Side-chain swaps in a minibinder against a MarR-type protein

The target was a bacterial protein with a MarR-type helix-turn-helix domain. Its binding site was a mostly helical surface where nonpolar patches lay among charged residues.

Target sequence: MNDTIDINENEWRLLQAVESGEASSQRKLAGHLDISLGMVNLCLRRLIKKGYIKTHGLNKRKVKYLLTPKGFTEKMKKTYHYTQKTISELSRIKSNIQNEICAQYLAGQRDFVIAGSGELADLTEIAIKNLKYGDILYKRKEEGSADVLIVAGEKFPLLDIVSKS

The starting binder, 80 residues forming two helices joined by a loop: SILELLEFARSKTISIKDEAEMWLEALLNGKLTEYSDIYTPEEKEEIIAEIEELIDALEESISIQREVIEKYKKKKKKKQ

The predicted pose of the binder on its target:
């Protein structure tokens, strides 16, 4: 995807609302998006100026907002960006877990316990298998409330591990 | 769950591609008459090229996402 993202978060949400036809007025858009009427007015003016929304007058007081082909393209570029960001976050979480396991392995540890039944515990098991260290021994202890990695009796909450930058 | 998030992301990516293909067809066949007078022929060509690039990128992403999902499924199945 070569073009930079030209719209901000509120503009993106507004384009989606216009495309769906969910709101027929700026006040309804403000309520739907949970932002101020002033913000909706500003975003609409910006999007019309950029050629992403076209207005169509129904009568003296009513205006219909239409998504243009250019507006669709910009909306989709930002939507694609968020889809890719979601995948990148999962990859980052897996990498953080792998890095911790690798650090413990280099420190001489070979026996790991994955305690918990949550998604982070499941991902930790997958991460250990991915490292392909043939002499690592691990087991699951699915009792308990928290997802933790246990190495040499020390508990490492998995939330703390995946939160490292 | 992580698998559910991956499946949702892929499903969303497919939906984006399908929608882009619809807009591309409409532009190529002159079916978007309400917008035909706001673009020069050169601007139309640029928009078409942008949508074609978007579709190509989305097709590549859909394929990569399938591979990631299949790797997750295989590794989770071996957990048994």

In this design, the binder's first helix and loop met target L67, P69 and F72, while its second helix ran past target K77, Y80 and I87. All structures and outcomes here were computed, and none was measured in an experiment. Each candidate was made from the running best, and its swaps were carried forward only if it took that place.

The first candidate combined D37→P in the loop with E50→S and K76→I in the second helix. Predicted affinity fell. E50 had formed a salt bridge with target K77, which serine could not replace, but the complex could not be modelled reliably and the cause stayed uncertain.

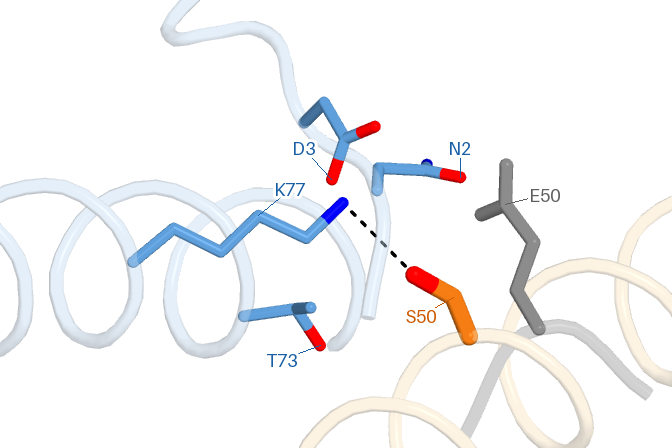
E50→S near target T73 and K77, with the old side chain gray, the new one orange and target residues blue. Here and below, any dashes link polar atoms that lie close in one sampled model; the text counts only contacts that most of the models share.

I51→M, alone in the second helix, was predicted to impair binding. Isoleucine had only grazed target T73, and the methionine variant had no dependable placement, so the contacts did not explain the loss.

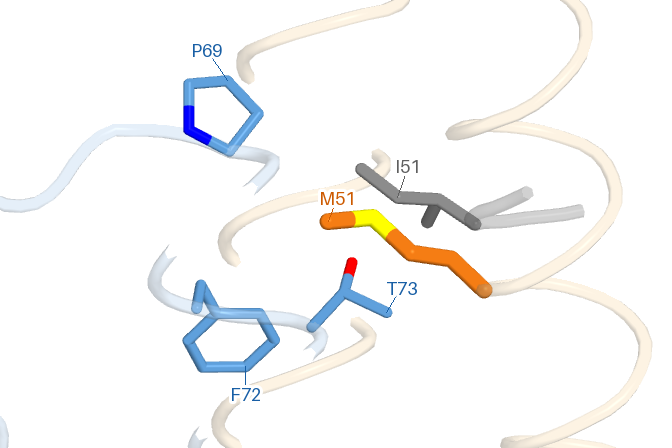
I51→M with target P69, F72 and T73.

A9→Q in the first helix, with A57→S and K76→L in the second, was predicted to boost binding greatly. Q9 lay against target T86, and S57 against target Y80. Where lysine had found no lasting partner, L76 rested on target D122, E125 and I126, plausibly because leucine suited I126 and the carbon stems of the acidic residues. No swap could take sole credit, and all three entered the running best.

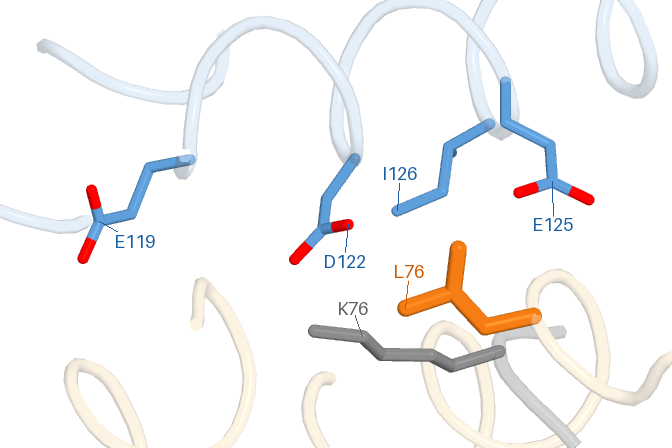
K76→L with target E119, D122, E125 and I126.

With L27→Q in the first helix, predicted affinity fell. Leucine had covered target P69, whereas glutamine hardly reached it, and the binder shifted. A polar amide was probably a poorer partner for the nonpolar proline ring.

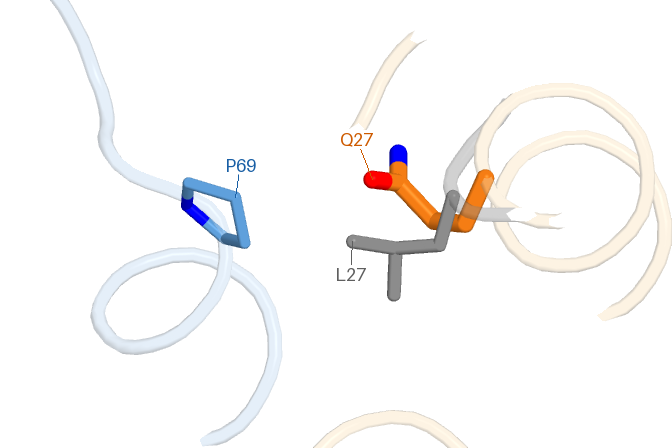
L27→Q beside target P69, with the old binder overlaid on the new pose.

The next candidate carried E19→K in the first helix and S57→A and L76→F in the second, and was predicted to diminish binding. Binder position 19 traded one like-charged neighbour, the target's own E19, for another, target K75. In the shifted complex, A57 lost target Y80 and F76 made no lasting contact. Any of these changes could have mattered.

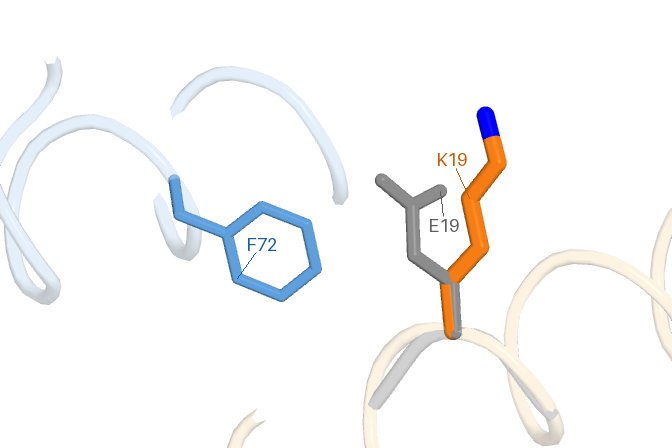
E19→K beside target F72, with the old binder overlaid on the new pose.

A20→D in the first helix, D37→F in the loop and L58→F in the second helix were together predicted to be very damaging. No trustworthy complex emerged. A20 had sat against target F72, a likely poor place for a charge, and D37 had formed a salt bridge with target K54 that phenylalanine could not keep. L58 had only brushed target Y80.

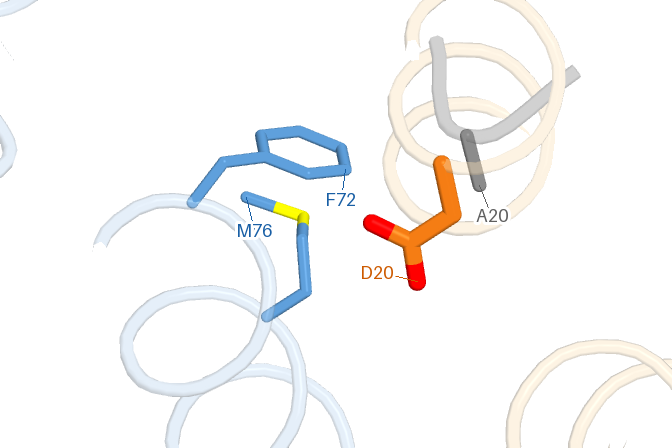
A20→D near target F72 and M76, with the variant overlaid on the earlier pose.

W23→F, in the first helix, lowered predicted affinity. Tryptophan had spanned target L67, T68, P69 and F72, while phenylalanine kept only P69 and F72. This patch seemed to reward the broader indole ring.

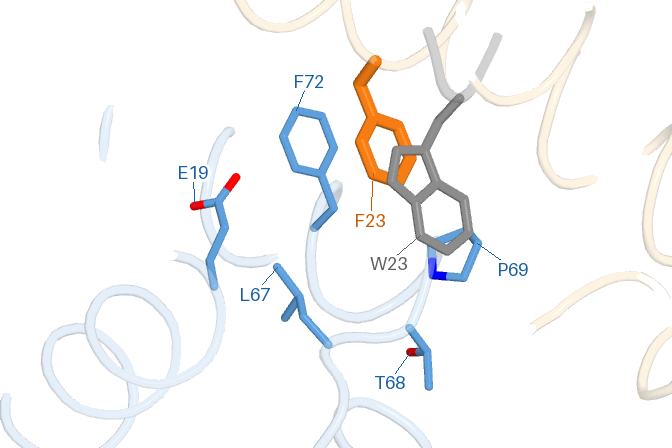
W23→F with target L67, T68, P69 and F72.

When L5→E in the first helix joined Y35→N and Y39→F in the loop, predicted affinity fell steeply. The binder could no longer be placed with confidence. L5 had lacked a steady partner, but Y35 and Y39 had both leaned on target P69 and hydrogen-bonded to the target backbone, at L67 and K70 respectively. Losing the ring of one and the hydroxyl of the other may have loosened the loop's hold.

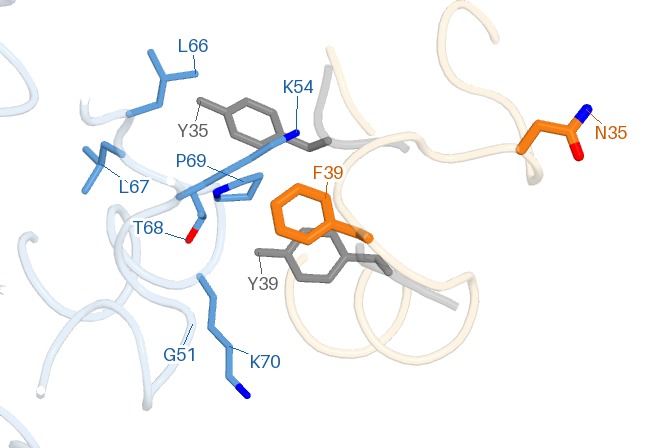
Y35→N and Y39→F near target K54, L67, P69 and K70, with the variant overlaid on the earlier pose.

Y72→I, in the second helix, was predicted to impair binding severely. Tyrosine had reached target L123 and I126, but isoleucine touched only I126. The binder shifted, and its distant E50 lost the salt bridge to target K77, suggesting that the large ring helped seat the whole helix.

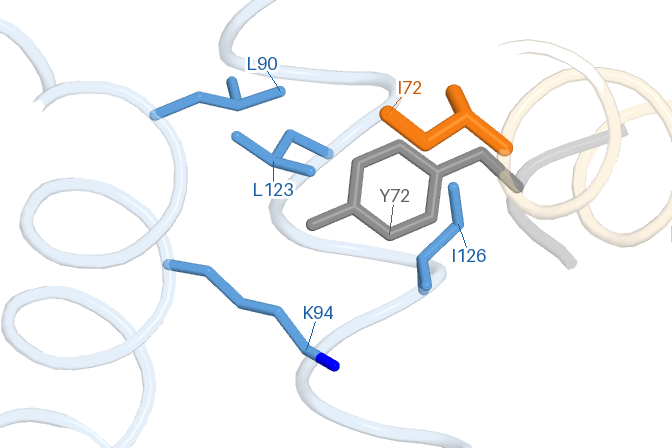
Y72→I with target L90, K94, L123 and I126.

Another candidate joined W23→F to the second-helix swaps S61→T and L76→I, and predicted affinity fell. F23 again missed target L67 and T68, and the hydrogen bond from binder position 61 moved from target Q84 to Y80. As the binder shifted, I76 kept none of leucine's contacts. Since W23→F was unfavorable alone, the cost of the other swaps was unclear.

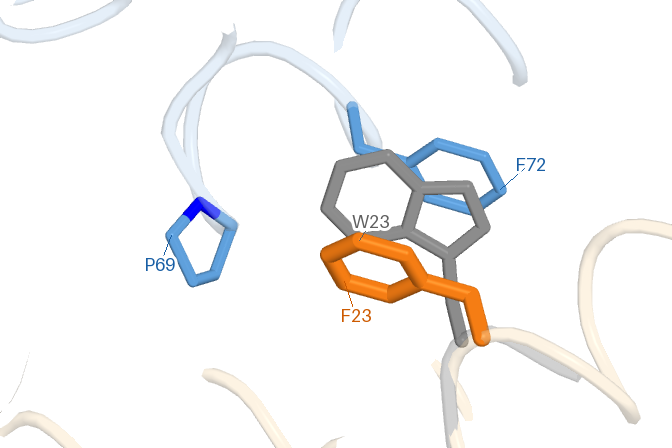
W23→F near target P69 and F72, with the old binder overlaid on the new pose.

K75→I, in the second helix, raised predicted affinity. Isoleucine gave up a hydrogen bond to target N130 but kept the contacts with target I126 and K129, including the backbone hydrogen bond to K129. Binder K78 gained its own backbone bond to that residue, and binder L5 met target E119. A branched nonpolar side chain may have fitted better beside I126. The swap joined the running best.

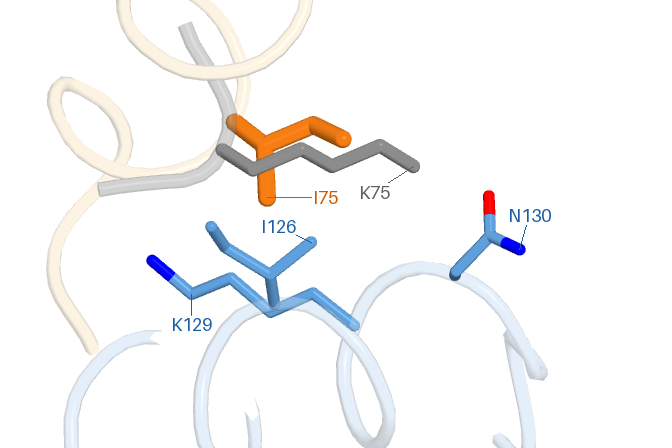
K75→I with target I126, K129 and N130.

E19→T in the first helix, with E53→D and I75→K in the second, was predicted to diminish binding sharply. T19 removed the like-charge pairing with target E19, but the shorter D53 lost glutamate's hold on target M1, and K75 no longer touched target I126. Undoing the previous gain probably explained part of the fall.

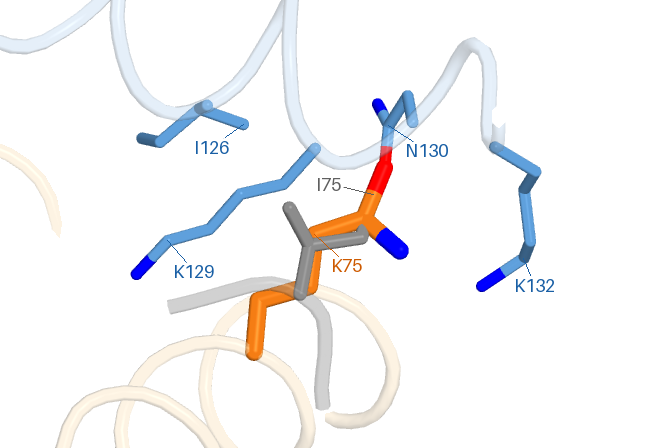
I75→K with target I126, K129, N130 and K132.

I2→V in the first helix, Y35→N in the loop and I47→V in the second helix were predicted to be damaging. V2 exchanged target E119 for L90, and V47 stayed on target P69 and K70. N35, however, lost target L67, T68 and P69 and only skimmed K54, making it the likeliest cause, although it was never tested alone.

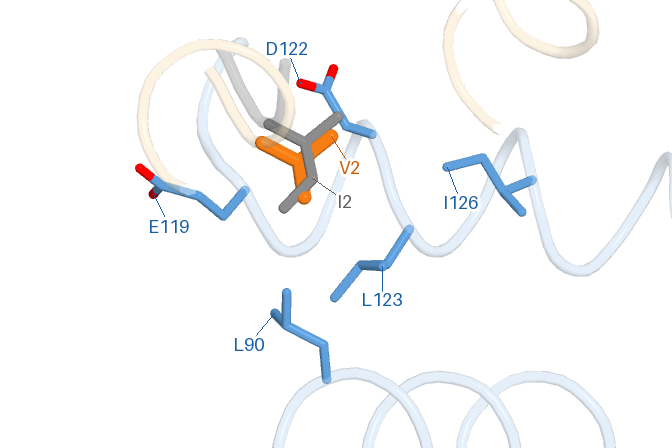
I2→V with target L90, E119, D122 and L123.

With E53→R, L76→N and K78→G, all in the second helix, predicted affinity dropped markedly. Position 53 let go of target M1, position 76 of target E125 and I126, and position 78 of target K129. Glycine might also have frayed the end of the helix.

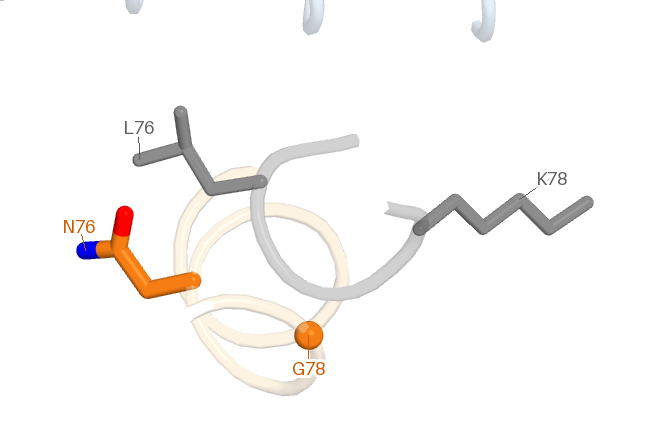
L76→N and K78→G, with the old binder overlaid on the new pose.

L32→R in the loop, with I51→D and L54→K in the second helix, was predicted to impair binding greatly. The modelling gave no reliable arrangement. L32 had scarcely met target P69, but I51 had rested on target T73, and L54 on target M1 and M76. Charges were probably ill suited to those uncharged contacts.

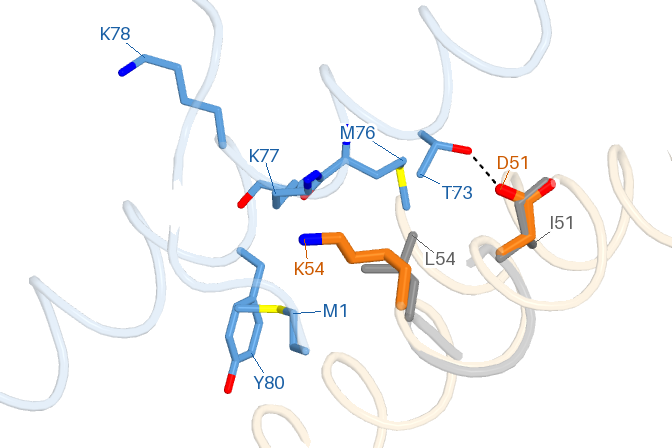
L54→K and I51→D with target M1, T73, M76 and K77.

I2→L, E19→R and A20→T, all in the first helix, were predicted to improve binding. L2 traded target E119 for L90 while keeping D122 and L123, and T20 stayed on target F72. R19 turned the like-charge pairing with target E19 into a salt bridge, which lysine had not done earlier. That was a plausible source of the gain, though it was not isolated. All three swaps passed into the running best.

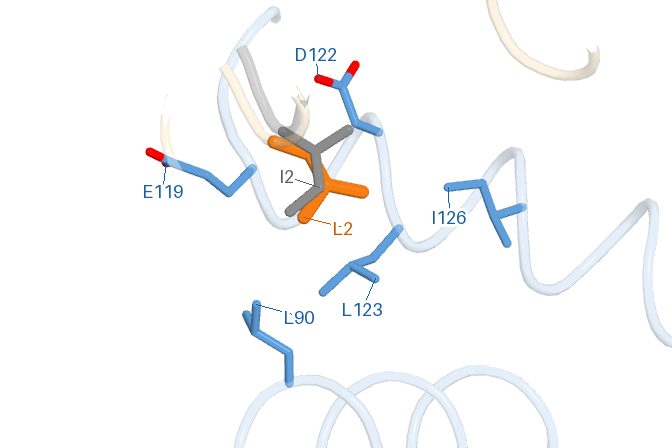
I2→L with target L90, E119, D122 and L123.

S1→A at the amino terminus, W23→R in the first helix and I51→V in the second made predicted affinity fall a long way. Position 1 touched the target only lightly in either form, and in the shifted complex V51 moved from target T73 to M76. R23 left the patch around target P69 and paired with target E19, close to the like charge of target K75, while binder R19 lost its bridge. As with W23→F, losing the indole was probably costly.

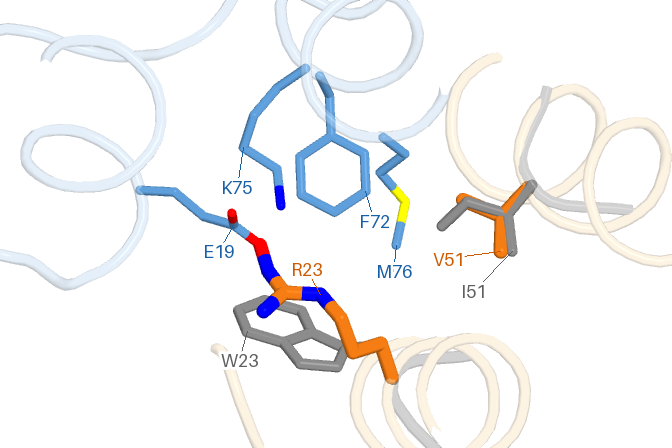
W23→R and I51→V near target E19, F72, K75 and M76, with the old binder overlaid on the new pose.

The best design overall carried I2→L, A9→Q, E19→R, A20→T, A57→S, K75→I and K76→L. Its interface was modelled with confidence, and its predicted binding was far better than that of the starting design.

Final sequence: SLLELLEFQRSKTISIKDRTEMWLEALLNGKLTEYSDIYTPEEKEEIIAEIEELIDSLEESISIQREVIEKYKKILKKKQ

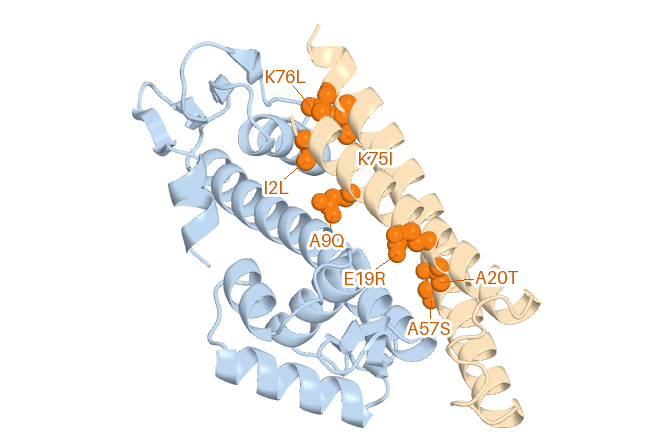
The whole final complex, with the target pale blue, the binder pale orange and the side chains that differ from the start as orange spheres.

Taken together, the predictions favored large aromatic side chains around target L67, P69 and F72: tryptophan at binder position 23, and tyrosines at 35 and 39 that could also hydrogen-bond to the target backbone. Nearby, leucine was preferred to glutamine at 27. Around target I126, they favored tyrosine at binder position 72, isoleucine at 75 and leucine at 76, the only residue tried there that held steady contacts. With less certainty, they favored opposite charges, with binder R19 facing target E19 and binder E50 facing target K77.

The predictions argued against shrinking the aromatic residues, replacing binder I51, or putting charges at binder positions 20 and 54. The evidence was firmest at positions 23, 27, 51, 72 and 75, where swaps were tested alone.